Mutating a nanobody against a Xanthomonadaceae DUF3247 protein

The starting design was a 121-residue nanobody modelled against a helical face of a DUF3247 domain-containing protein from Xanthomonadaceae. Nobody measured binding here: every structure and effect described came from structure prediction.

Target sequence: MQGSHQETRMSQQPPTLVTSRDAVAKIEHWITLLDDEAIVRVTRDSDVVEGVVAVRPTIEAFRNDAGEEGHNALLRLDAVEPRQTPQYVWLSDVRDIERLGTD

Starting nanobody: EVQLVESGGGTVQPGGSLRLSCEVSGTTLSITSQGWDRQAPGKQRELVATILLNGTLLYADSVKGRFAISRDKDKNTVYLEMNNLKPEDTAVYYCDVYEIDKPRNTLTESWGQGTQVTVSS

Numbering runs sequentially along each chain, without an antibody scheme. The nanobody's Ser33, Asp37, Leu47, Thr50, Asp96 and Tyr98 surrounded target Arg21, with Asp96 forming a salt bridge. CDR2 met target Glu28 and Ile59, while CDR3 lay along the helix from Arg21 to Thr32. Framework residues Asp61 and Lys64 paired with target Arg63 and Glu69, respectively.

A script chose the mutations, all in the nanobody. Each variant was built from and compared with the best design so far, called the baseline.

1. The first variant had tryptophan in place of Gln34, a CDR1 residue that grazed target Arg21, and histidine in place of Leu52, which rested on target Glu28 and Ile59 from CDR2. The result was a large predicted loss. No reliable pose emerged. Tryptophan's bulk or histidine's polarity could have been responsible.

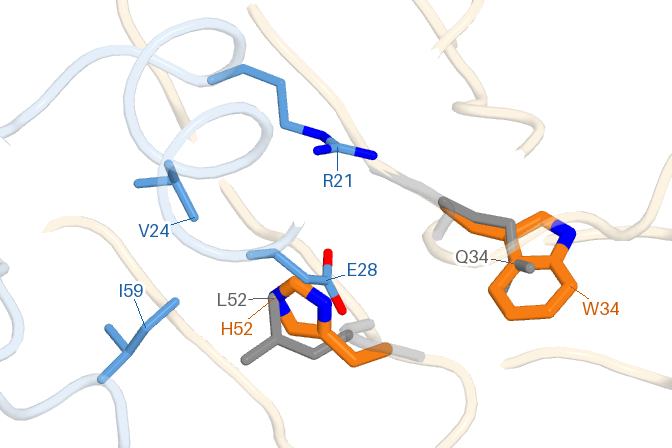
Histidine at 52 and tryptophan at 34 overlaid on the baseline pose near target Arg21, Glu28 and Ile59, with old side chains gray, new ones orange and target residues blue. In every panel, a dashed line is a polar contact in that particular model; a bond that most other predictions lack is treated as absent in the text.

2. In CDR3, tryptophan went in place of Tyr98, which lay against target Arg21, Asp22 and Ala25, and serine in place of Asp101, which had no lasting contact. This variant was expected to be a weaker binder. Tryptophan kept the same partners and serine found none, but the nanobody's Asn105 lost its hydrogen bond to target His29. The larger ring or the missing charge may have shifted the loop.

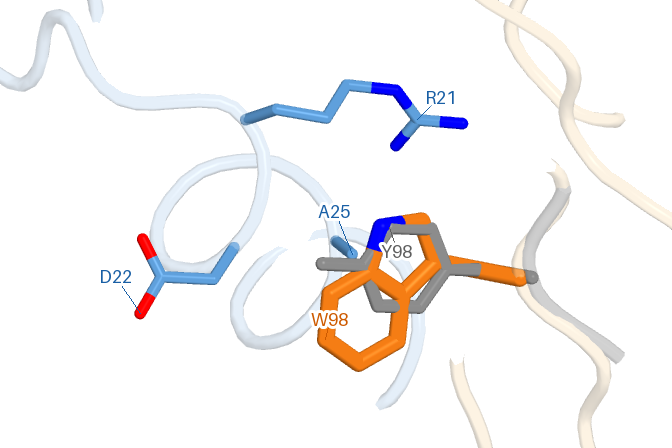
Tryptophan at 98 beside target Arg21, Asp22 and Ala25.

3. Glutamate in place of Leu52, which touched target Glu28 and Ile59, was combined with valine in place of CDR3's Ile100, which touched target Glu28 and His29. Predicted binding fell sharply, and the model could not settle on a pose. An acid beside Glu28 would plausibly be repelled, though the shorter valine may also have contributed.

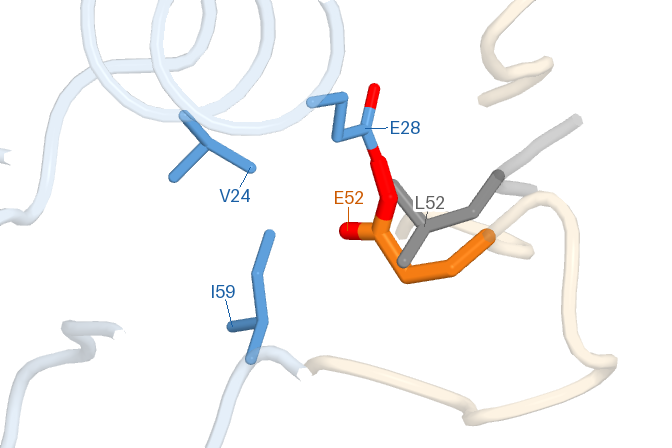
Glutamate at 52 with target Val24, Glu28 and Ile59.

4. Serine was tried alone in place of Leu53, a CDR2 residue that leaned on target Glu28 and hydrogen-bonded to it through its backbone. This brought a large predicted loss and an uncertain pose. Serine has the same backbone groups, so the leucine side chain probably helped shield that bond or shape the loop.

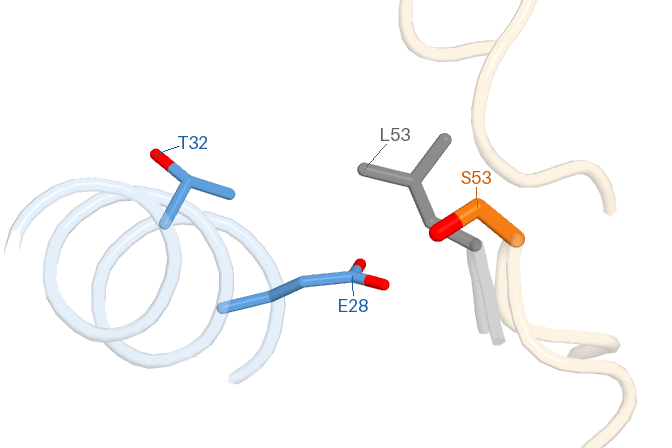
Serine at 53 overlaid on the baseline pose near target Glu28 and Thr32.

5. This variant carried glutamate in place of CDR1's Gly35, which brushed target Arg21, and leucine in place of Ile100, next to target Glu28 and His29. It was expected to be a much weaker binder, with no dependable pose. An acid near arginine sounds attractive, but there may have been no room for it. Leucine's effect could not be separated out.

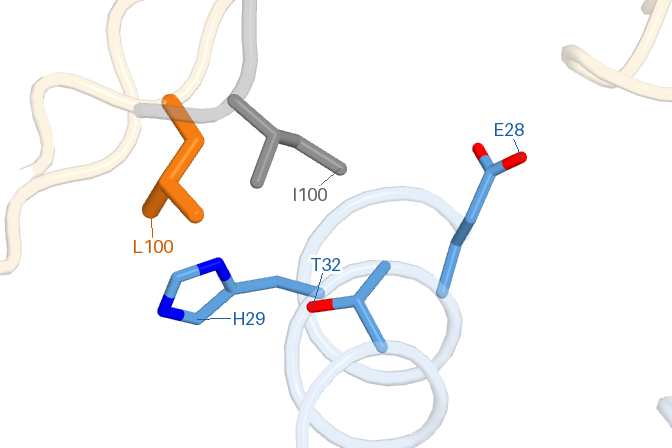
Leucine at 100 overlaid on the baseline pose near target Glu28, His29 and Thr32.

6. CDR3 received threonine in place of Asn105, which hydrogen-bonded to target His29, and tryptophan in place of Leu107, which covered target Ala25, Lys26 and His29. Together they gave a predicted loss. Thr105 made a backbone hydrogen bond to His29 and reached target Leu33, while Trp107 kept Lys26 and His29 but left Ala25. Leucine may have fitted the helix better, although contacts gained elsewhere left the explanation unclear.

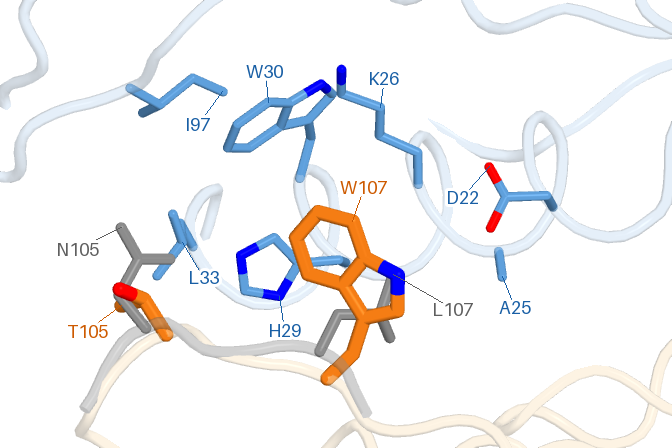
Tryptophan at 107 and threonine at 105 near target Ala25, Lys26, His29 and Leu33.

7. In CDR2, isoleucine went in place of Thr50, against target Arg21, and phenylalanine in place of Leu58, against target His71. The pair was expected to bind more weakly. Both contacts survived and Ile50 added target Val24, but framework Leu47 lost target Ser20, and Asp61 lost its salt bridge to target Arg63. The extra bulk may have nudged the framework away.

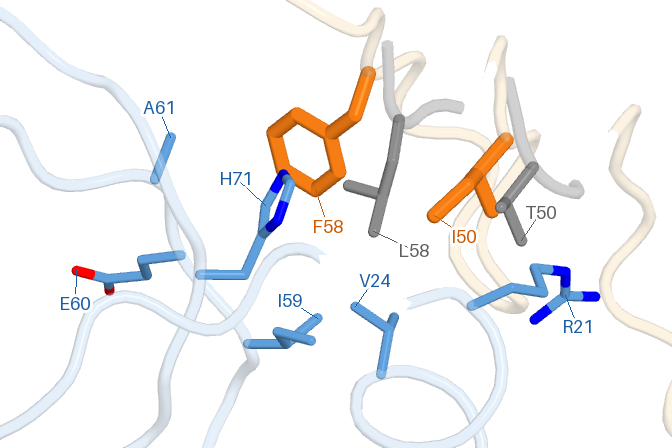
Phenylalanine at 58 and isoleucine at 50 with target Arg21, Val24 and His71.

8. The next variant had only valine in place of Thr50, the residue against target Arg21. It produced a predicted gain and became the baseline. The contact was unchanged. Valine has threonine's shape with a methyl replacing the hydroxyl, which probably suited the nonpolar stem of the arginine.

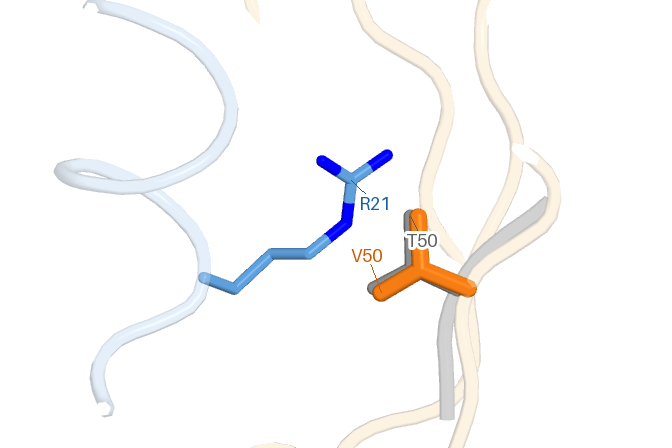
Valine at 50 beside target Arg21.

9. Glutamate in place of Thr56, a CDR2 residue with no persistent contact, came with phenylalanine in place of Ile100, which in this baseline touched only target His29. The variant was expected to be a stronger binder, and both mutations were kept. Phe100 spread across target Glu28, His29 and Thr32, while Glu56 just brushed target Ile59. Nanobody Leu58 gained target Val24, and Leu53 stopped packing on Glu28. The ring's wider coverage looked the likelier cause, though this pair could not establish it.

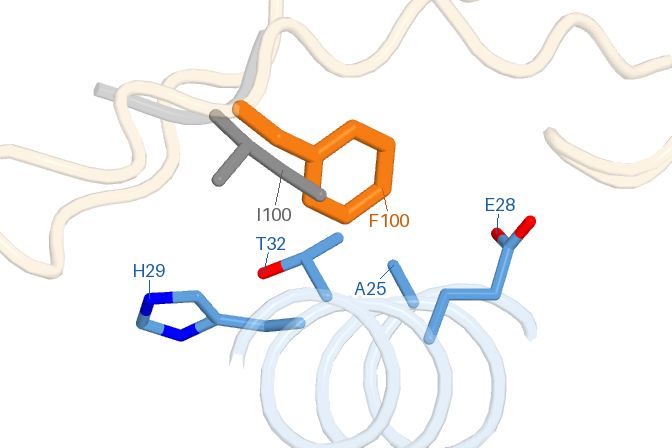
Phenylalanine at 100 beside target Glu28, His29 and Thr32.

10. Both mutations here bordered target Arg21: isoleucine in place of Val50, which packed against it, and phenylalanine in place of CDR3's Asp96, its salt-bridge partner. A large predicted loss followed. Phe96 still touched the arginine but could not balance its charge, and Ile50 only skimmed target Val24 and Glu28. Arg21 lost its hydrogen bonds to nanobody Ser33, paired with Asp37 instead and came near the nanobody's positive Arg45. Disruption of this polar network probably did the harm.

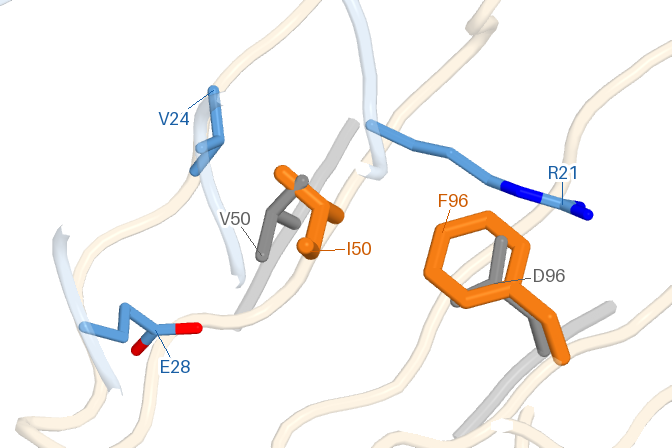
Phenylalanine at 96 and isoleucine at 50 with target Arg21, Val24 and Glu28.

11. Valine was tested alone in place of Phe100, which spanned target Glu28, His29 and Thr32. The outcome was a predicted loss. Valine reached only His29, and although nanobody Leu53 regained its packing on Glu28, that did not compensate. This single mutation supported the idea that the patch favored a broad side chain.

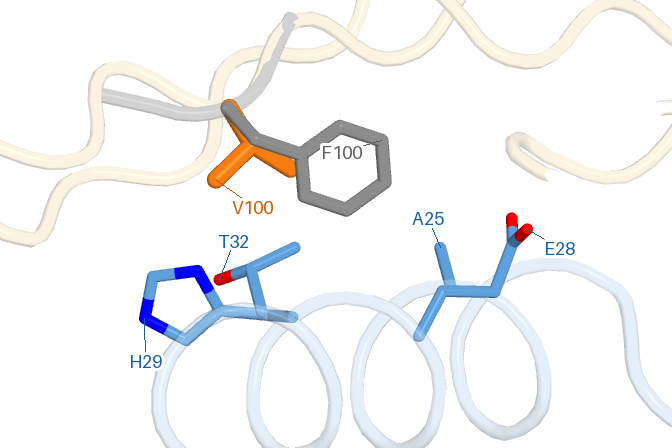
Valine at 100 near target Glu28, His29 and Thr32.

12. Phenylalanine went in place of Leu52, on target Glu28 and Ile59, and threonine returned in place of Glu56, which lightly touched Ile59. The variant was expected to be a far weaker binder. Phe52 kept both partners and added target Val24, Thr56 made no steady contact, and framework Leu47 lost target Ser20. Earlier baselines had tolerated threonine, so crowding by the ring seemed the likelier problem.

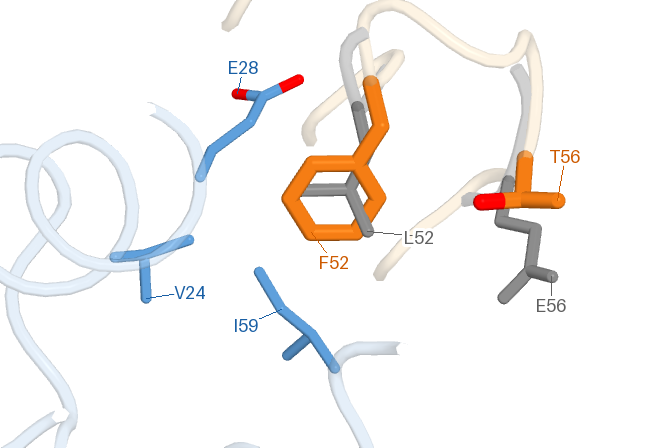
Phenylalanine at 52 and threonine at 56 with target Val24, Glu28 and Ile59.

13. CDR3 took methionine in place of Tyr98, then touching target Arg21 and Ala25, and proline in place of Lys102, which sat near the like-charged target Arg56. This was a predicted gain, and the variant became the baseline. Met98 kept both contacts, and Pro102 rested on target Thr32. Removing the repulsion, stiffening the loop or fitting a more flexible side chain at 98 could each have helped.

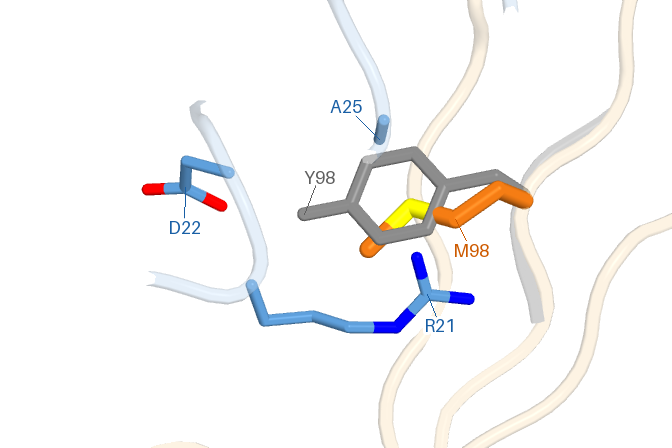
Methionine at 98 beside target Arg21, Asp22 and Ala25.

14. Proline in place of Gly35, at the edge of target Arg21, was paired with tryptophan in place of Leu53, whose backbone bonded to target Glu28. The predicted loss was large, leaving no trustworthy pose. Proline may have distorted the backbone, or tryptophan may have been too big for its site.

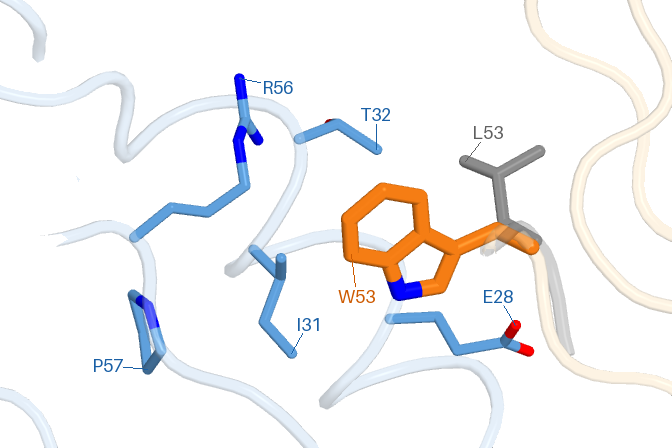
Tryptophan at 53 overlaid on the baseline pose near target Glu28, Ile31, Thr32 and Arg56.

15. Glutamate went in place of Asp96, the salt-bridge partner of target Arg21, with valine in place of Phe100, which covered target Glu28, His29 and Thr32. Much weaker binding was expected, and the pose was unresolved. Valine alone had cost less in variant 11, on an earlier baseline, suggesting that the longer acid fitted poorly despite keeping the charge.

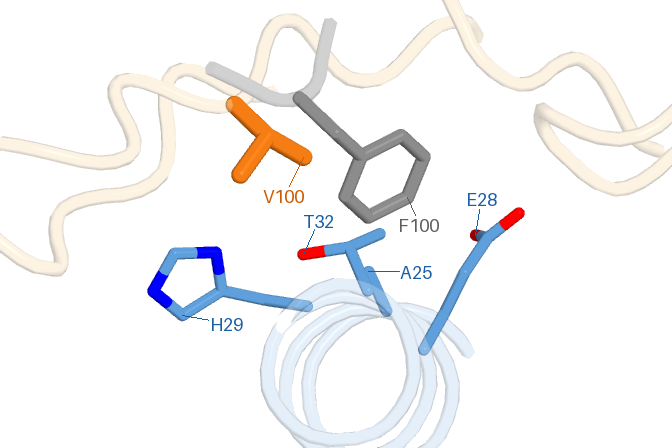
Valine at 100 with target Ala25, Glu28, His29 and Thr32.

16. Glutamate in place of Leu53, backbone-bonded to target Glu28, accompanied phenylalanine in place of CDR3's Thr106, which grazed target His29. The model gave a large predicted loss and no convincing placement. Repulsion from Glu28 or removal of the leucine could explain it, though Phe106 was never tested alone.

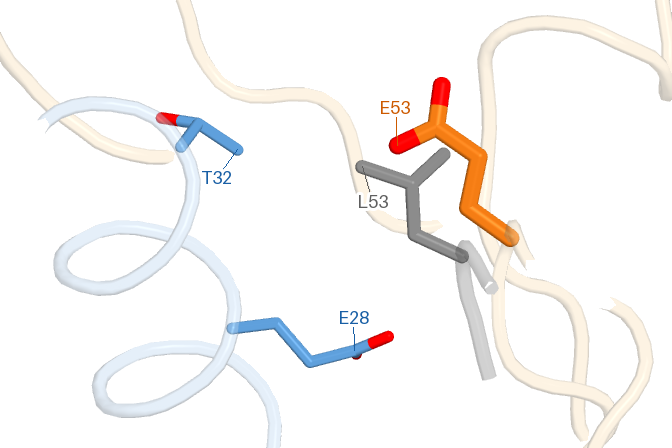
Glutamate at 53 overlaid on the baseline pose near target Glu28 and Thr32.

The best design overall was variant 13, carrying Val50, Glu56, Met98, Phe100 and Pro102. Its interface was confidently modelled, and it was expected to be a much stronger binder than the start.

Final nanobody: EVQLVESGGGTVQPGGSLRLSCEVSGTTLSITSQGWDRQAPGKQRELVAVILLNGELLYADSVKGRFAISRDKDKNTVYLEMNNLKPEDTAVYYCDVMEFDPPRNTLTESWGQGTQVTVSS

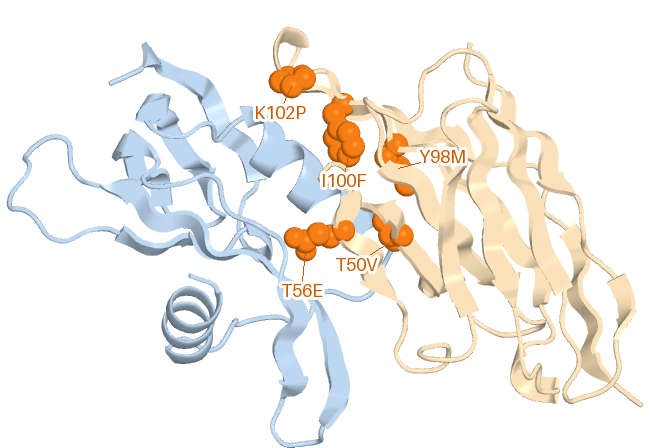
The final complex, with the target pale blue, the nanobody pale orange and side chains that differ from the start as orange spheres.

The predictions favored a close-fitting pocket for target Arg21, with nanobody Ser33 hydrogen-bonding to it, Asp96 balancing its charge and a compact, nonpolar valine at 50. Along the target helix they favored methionine at 98 against Ala25, an aromatic ring at 100 over Glu28, His29 and Thr32, and proline at 102, although Met98 and Pro102 were only tested together. The best design also retained Asn105 and Leu107 at target His29, and the framework salt bridges to target Arg63 and Glu69.

Near target Glu28, the predictions favored keeping the nanobody's leucines at 52 and 53: every variant replacing either with something polar, acidic or aromatic brought a large predicted loss. They also argued against replacing Gly35 or Asp96 and against extra bulk at 50, 58 or 107, though those warnings all rested on paired mutations.